# Minibinder variants against a SnoaL-like domain-containing protein

Target, a SnoaL-like domain-containing protein: MSTENEIREIVSRYTRAADRRDGEALAQLYEADAVVEVHYHRGPDGMELLGTLSGGAQIAAAMSTAMAPHPPLGWSHHTTYDHLVSVDGDEAGIDTQFITYDVVGTRKPEGGWPAGTFGAQGAIKPIESGYYRFTFRRTDGVWRIRHQDVIHDIPYVF

Starting binder: SIFMLYILAQRLAKRIRKRKGTDDVSEDELFAAMKRKAPGKSDATLRKVAKIFLDYTEKHGPPSN

Folding the sequences together gives this model.
């Protein structure tokens, strides 16, 4: 596997683990001194910093226990695309776009599905969009996240 | 984003600390503030996040930002 593909796979592990709500798998992707910054991109007016997590312990605390469980019949898909990968020795980066979808199945009616019902029963809707920008460092043959920017391109209200 | 509830806890705790003039933030205070901002999240989820944030902060000190 090429180094560029190894880097893309880390992003895939991140998004898949987020969907599974697997905080332990997520936490293992980060260096002990990693930093996560979350921003809102206001177009030409630049970026607003929404929050920072500094250090693998704080990141792990956020990830291992702070994810809300999926609602009944619920799931999510964190998706990334248009990956721009760079590798320079033991340092690497990836800049990617993301859309996160909520998925929810329709609850089966008490009397059963109506006559003529066929196919998928539920809704899929986009709930977040923006960019992930990661930097990585290889230490003892293992690539880990050193810095992550999560950049929302729609307003986020606290 | 999977970080947003934790960041909410960070921001609200900072506001509470500033208002009180101390680092003393209880789980009940933080939970109540979080519930006002994110009423659509379950009580169990918000209490869990508040507890995890406060346990981390007690061990490592308040976040710098």
């Amino acid at each position: 596997m090429s180094t560029e593909n190894e880097i893309r796979e880390i992003v895939s592990r991140y998004t898949r683990a987020a969907d599974r709500r697997d905080g332990e798998a997520l936490a293992q992707l980060y260096e002990a001194d990693a930093v996560v910054e979350v921003h809102y991109h206001r177009g030409p007016d630049g970026m607003e910093l929404l929050g920072t997590l500094s250090g693998g312990a704080q990141i792990a605390a956020a990830m291992s226990t702070a994810m809300a469980p999926h609602p009944p019949l619920g799931w999510s898909h964190h998706t990334t695309y248009d990956h721009l990968v760079s590798v320079d020795g033991d340092e690497a980066g990836i800049d990617t776009q993301f859309i996160t979808y909520d998925v929810v199945g329709t609850r089966k009616p008490e009397g059963g599905w109506p006559a003529g019902t066929f196919g998928a029963q539920g809704a899929i809707k986009p709930i977040e969009s923006g960019y992930y920008r990661f930097t990585f460092r290889r230490t003892d043959g293992v690539w880990r996240i050193r810095h992550q920017d999560v950049i929302h391109d729609i307003p986020y209200v606290f | 984003s999977i970080f947003m509830l934790y960041i909410l806890a960070q921001r609200l705790a900072k506001r509470i600390r500033k208002r009180k003039g101390t680092d003393d933030v209880s789980e009940d205070e933080l939970f109540a503030a979080m519930k006002r901002k994110a009423p659509g999240k379950s009580d169990a989820t918000l209490r869990k996040v508040a507890k995890i944030f406060l346990d981390y902060t007690e061990k490592h000190g308040p976040p710098s930002n």

All structures and outcomes here are computed predictions, untested by experiment.

## Binder helix 3 along the target helix

The starting binder serves as the reference for K48→R, which replaces a lysine resting against target T65. The substitution is predicted to be strongly advantageous, and this mutant becomes the reference. The arginine hydrogen-bonds to the backbone of target S64 and T65, probably because its guanidinium can span carbonyls exposed near the helix end.

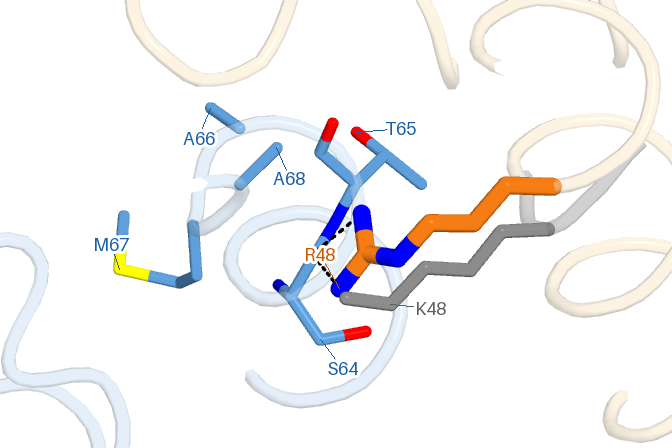
K48→R beside target S64 to A68, with the old side chain gray, the new one orange and target residues blue. Each close-up shows one of several predicted models, with close polar atoms joined by dashes; the text follows the consensus of the predictions, so the two can differ.

R48→K + Y56→P changes that arginine and a tyrosine covering target A57, Q58 and A61. The pair is predicted to be damaging. The lysine simply touches target T65, and the proline only grazes target A61. Lost hydrogen bonds, lost surface and proline's poor fit in helices could all contribute.

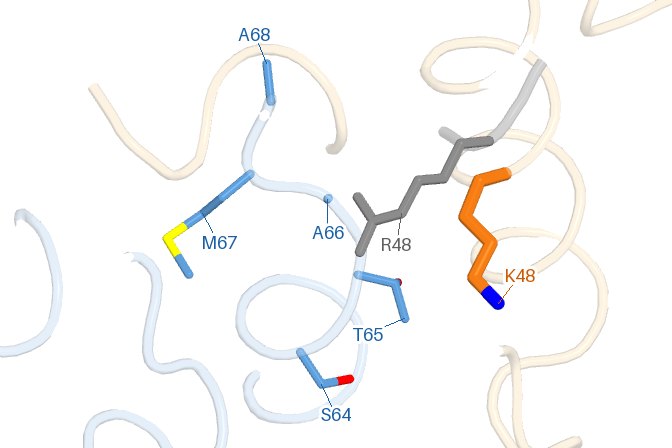
R48→K beside target S64 to A68.

V49→N replaces a valine lying against target T65, and the prediction is severely damaging. The asparagine touches the same residue, so the contacts offer no explanation. Perhaps a partly buried amide lacks hydrogen-bond partners.

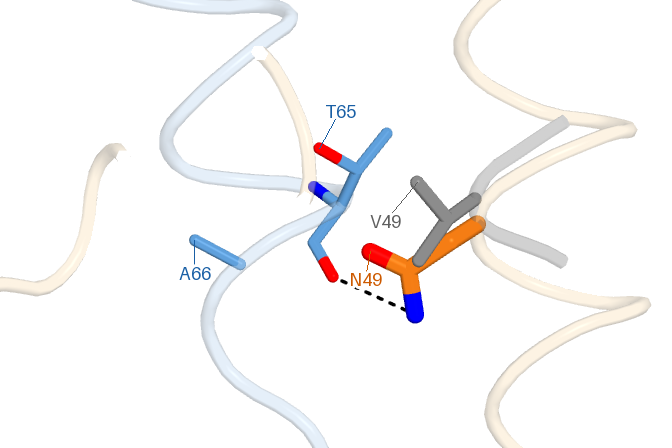
V49→N with target T65 and A66.

In L8→A + R48→A + Y56→I, the outgoing residues contact target F158, the S64/T65 backbone and the A57/Q58/A61 patch, respectively. This mutant is predicted to be damaging. Binder A8 and I56 keep their partners, whereas A48 makes neither hydrogen bond. That loss is a plausible cause, though it is not isolated here.

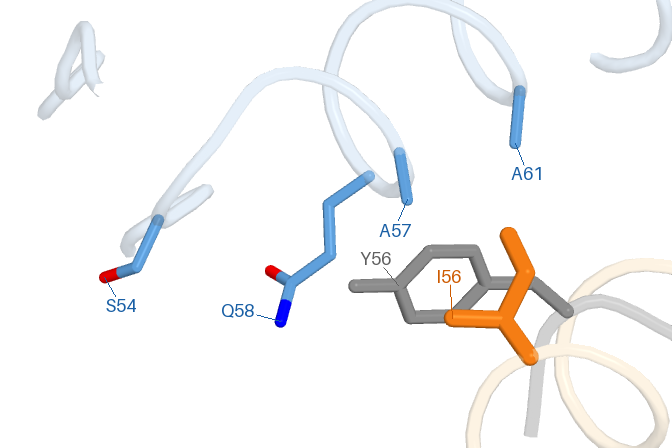
Y56→I with target S54, A57, Q58 and A61.

## Binder helices 1 and 3, between the target's sheet and helix

S1→T + M4→V + Y56→R alters a serine whose backbone bonds to target E128, a methionine against target V38, Y156 and F158, and the tyrosine over the target helix. The combination is predicted to be very damaging. The threonine keeps the bond and adds target H152 and Y156, but the valine loses target V38 and the arginine finds no stable partner. Reduced nonpolar coverage may outweigh the gain.

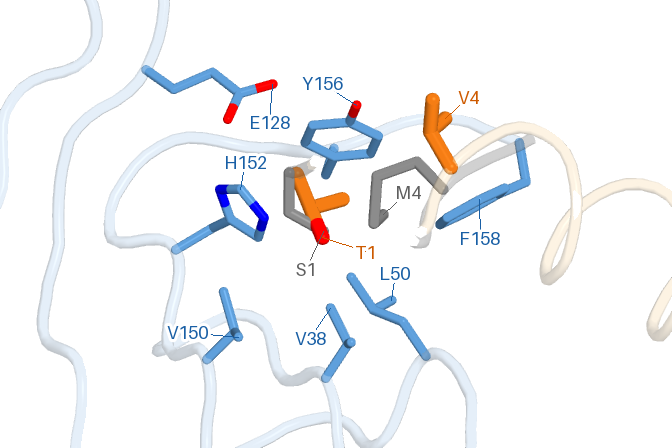
S1→T + M4→V near target V38, E128, H152, Y156 and F158.

Y6→W + Q10→R involves a tyrosine among target L53, Q58, A61, A62 and T65, and a glutamine bonded to the backbone of target T52. Predicted to be advantageous, both substitutions join R48 in the reference. Each new residue keeps the old contacts and adds a hydrogen bond to target Q58. Holding that glutamine from two positions may explain the gain, but their shares cannot be separated.

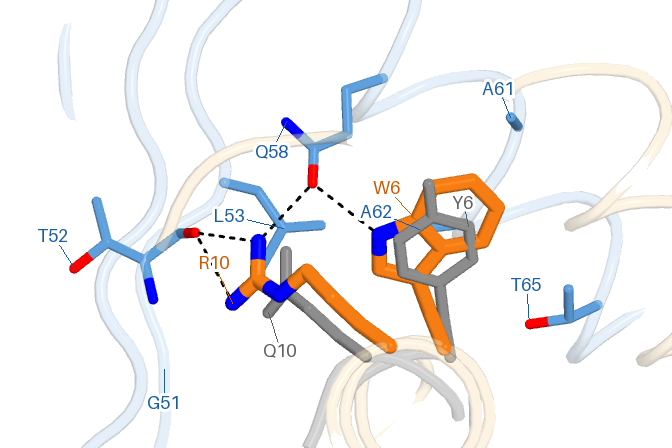
Y6→W + Q10→R near target T52, L53, Q58, A61, A62 and T65.

Y56→F removes the hydroxyl from the ring over target A57, Q58 and A61. It is predicted to be tolerated, leaving the reference unchanged. The phenylalanine retains all three contacts, suggesting that the hydroxyl adds little.

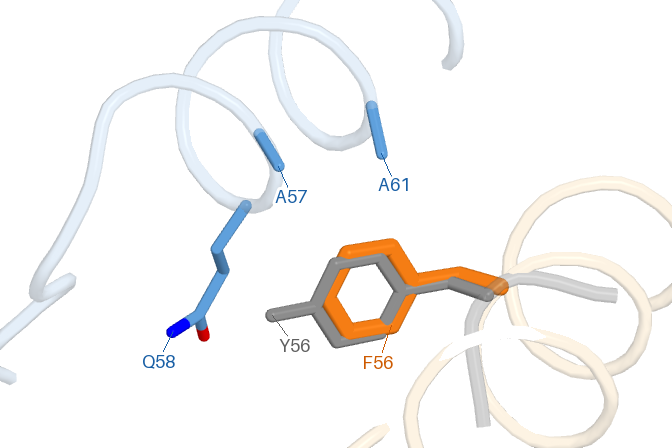
Y56→F over target A57, Q58 and A61.

I52→V shortens a side chain spanning target A61, S64 and T65. The predicted effect is damaging. Of those three, the valine reaches only T65, and binder Y56 also loses target A61. Isoleucine's extra carbon seems to fill the space between the helices.

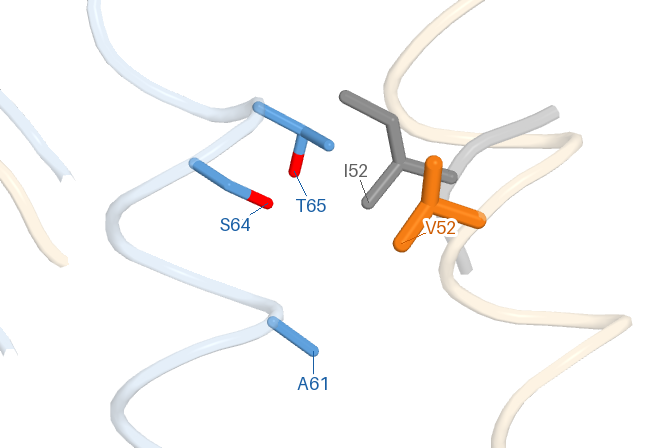
I52→V facing target A61, S64 and T65.

W6→S + R48→T exchanges the tryptophan bridging target L53 and the target helix, along with the arginine, now bonded to the backbone of target S64. Together they are predicted to be highly damaging. The serine touches only target A62, the threonine only target T65, and both positions lose their hydrogen bonds. These side chains are probably too short.

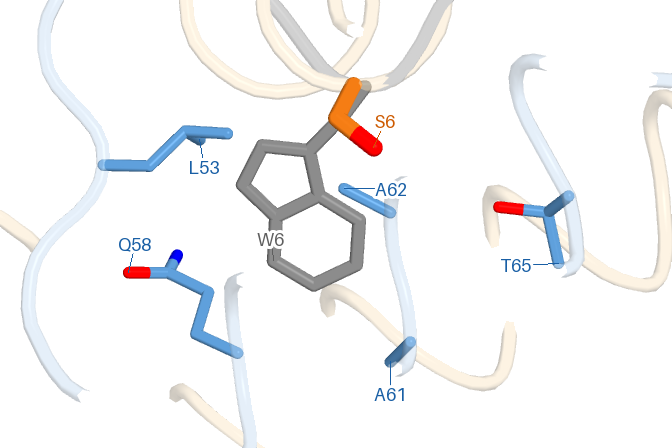
W6→S with target L53, Q58, A61, A62 and T65.

## The target's sheet, F158 and nearby contacts

F3→P + M4→H + L8→H replaces three hydrophobic residues. The phenylalanine sits among target V36, V38, L53, M63 and V150, the methionine meets target V38, H152, Y156 and F158, and the leucine shares F158. The mutant is predicted to be severely damaging. The binder shifts, with the proline leaning toward the target helix, H4 keeping only target F158 and H8 making no lasting contact. The likely cost is an underfilled hydrophobic pocket.

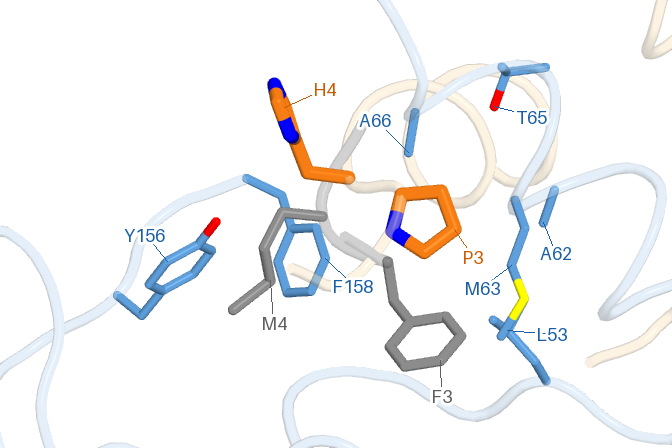
F3→P + M4→H near target L53, A62, M63, A66, Y156 and F158.

R11→V + V49→I + I52→F changes an arginine that bonds to the backbone of target L50 and leans on F158, plus two residues that together cover target A61, S64 and T65. Here the prediction is damaging. The valine loses the hydrogen bond, the isoleucine moves to target A66, and the phenylalanine touches only target T65. Added bulk apparently fails to make up for the lost contacts.

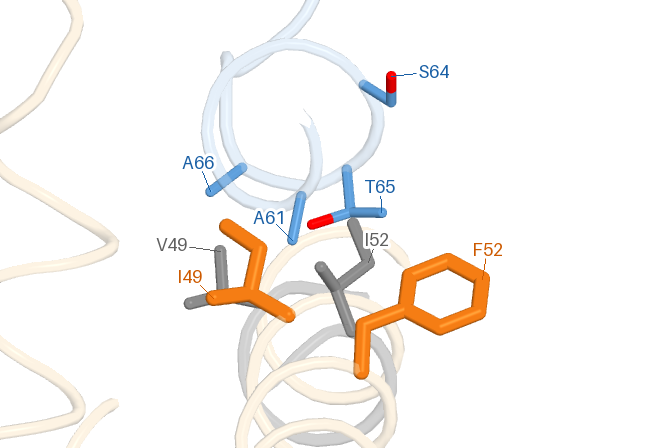
V49→I + I52→F with target A61, S64, T65 and A66.

M4→L + I7→M swaps the methionine spanning target V38, H152, Y156 and F158, and an isoleucine against target V38, L50, L53 and F158. The pair is predicted to be tolerated but is not carried forward. The leucine keeps only target Y156, while the new methionine adds target G51. Gains may offset losses, or either position may accept some nonpolar variation.

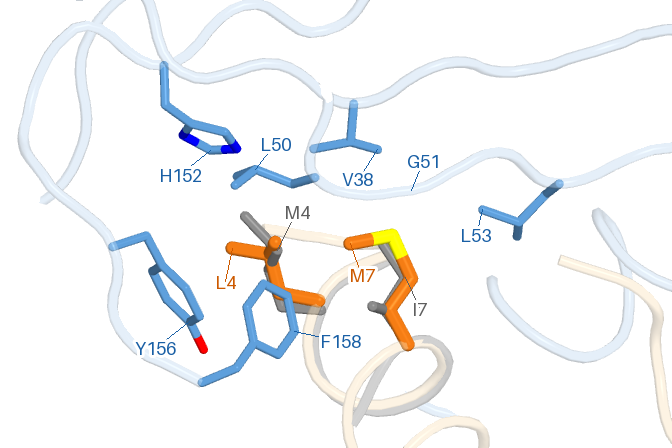
M4→L + I7→M near target V38, L50, G51, L53, Y156 and F158.

K37→R replaces a lysine in binder helix 2 that lies against target F158. The substitution is predicted to be neutral, so the reference stands. The arginine hydrogen-bonds to that residue's backbone instead, seemingly an even trade.

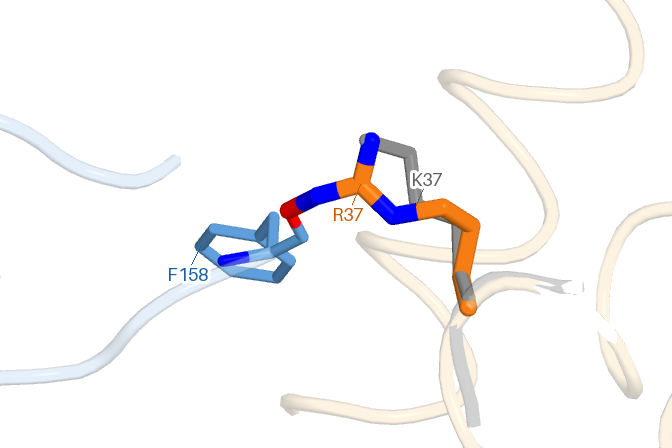
K37→R beside target F158.

## The two ends of the binder

L5→N + E27→F + N65→Q changes a leucine brushing target T65, a glutamate with no consistent target contact, and the terminal asparagine, which skims target G51 and T52. This mutant is predicted to be advantageous and becomes the reference. Binder N5 hydrogen-bonds to the backbone of target T65, while F27 stays off the interface and Q65 only grazes target T52. The new bond is the most visible explanation, but any of the three could contribute.

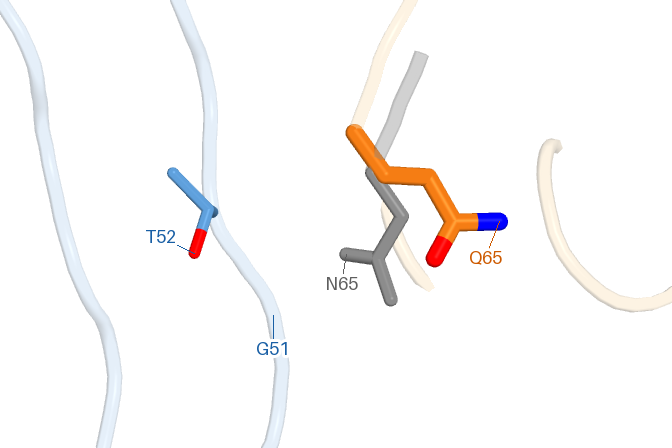
N65→Q near target G51 and T52.

I2→V + F3→Y alters an isoleucine against target Y14, M63, A66 and M67, and the phenylalanine in the pocket over the sheet. Both together are predicted to be tolerated, and neither is kept. The tyrosine preserves the ring's contacts and hydrogen-bonds to target Y30 and Q148, while the valine loses target Y14. The bonds may merely repay that loss or the cost of burying a hydroxyl.

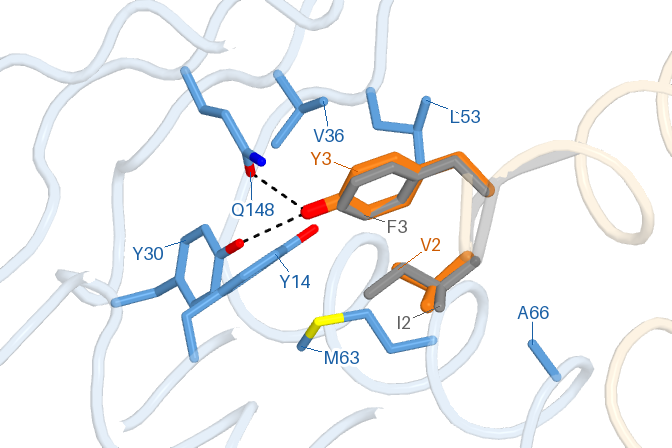
I2→V + F3→Y among target Y14, Y30, V36, M63 and Q148.

I2→Y + R48→I + Q65→Y replaces the same isoleucine, the arginine that bonds to target S64 and touches A68, and the glutamine near target T52. The result is predicted to be strongly damaging. Binder Y2 bonds to the backbone of target A18 but gives up target Y14, M63 and M67. Binder I48 has no stable partner, and Y65 makes only glancing contact. Losses at both positions 2 and 48 are plausible causes.

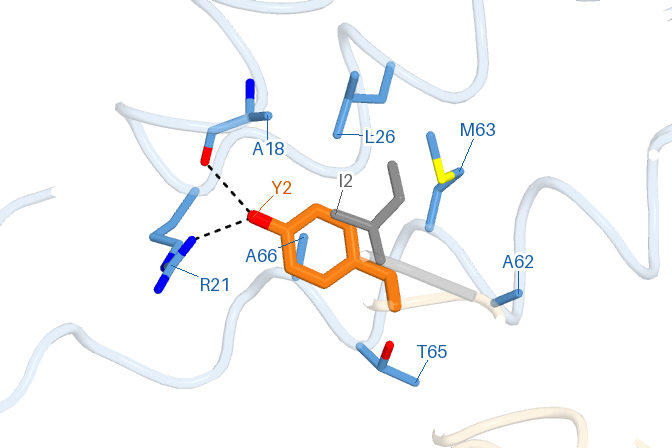
I2→Y near target A18, R21, L26, M63 and A66.

## The whole interface

The best design overall carries L5→N + Y6→W + Q10→R + E27→F + K48→R + N65→Q. Its interface is modelled with confidence and predicted to be far better than the starting one.

Its sequence: SIFMNWILARRLAKRIRKRKGTDDVSFDELFAAMKRKAPGKSDATLRRVAKIFLDYTEKHGPPSQ

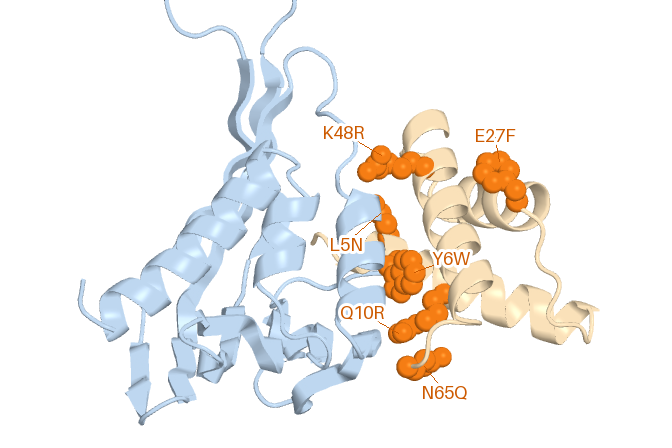
The final complex, with the target pale blue, the binder pale orange and side chains that differ from the start as orange spheres.

The predictions favor a hydrophobic center with hydrogen bonds around its rim. On the binder, that means an aliphatic residue at position 2, an aromatic ring at 3, and sizeable nonpolar side chains at 4 and 7 over target V38 and F158. Along the target helix, they favor valine at binder position 49, isoleucine at 52, and tyrosine or phenylalanine at 56.

At the rim, the clearest predicted preference is arginine at binder position 48, reaching the backbone of target S64. Binder W6 and R10, which share target Q58, are supported as a pair, while N5 and R11 make backbone bonds tested only alongside other substitutions.

The predictions argue against asparagine at binder position 49 and shortening at 52. They also disfavor combinations that remove R48, shrink W6 or put proline in a contact helix.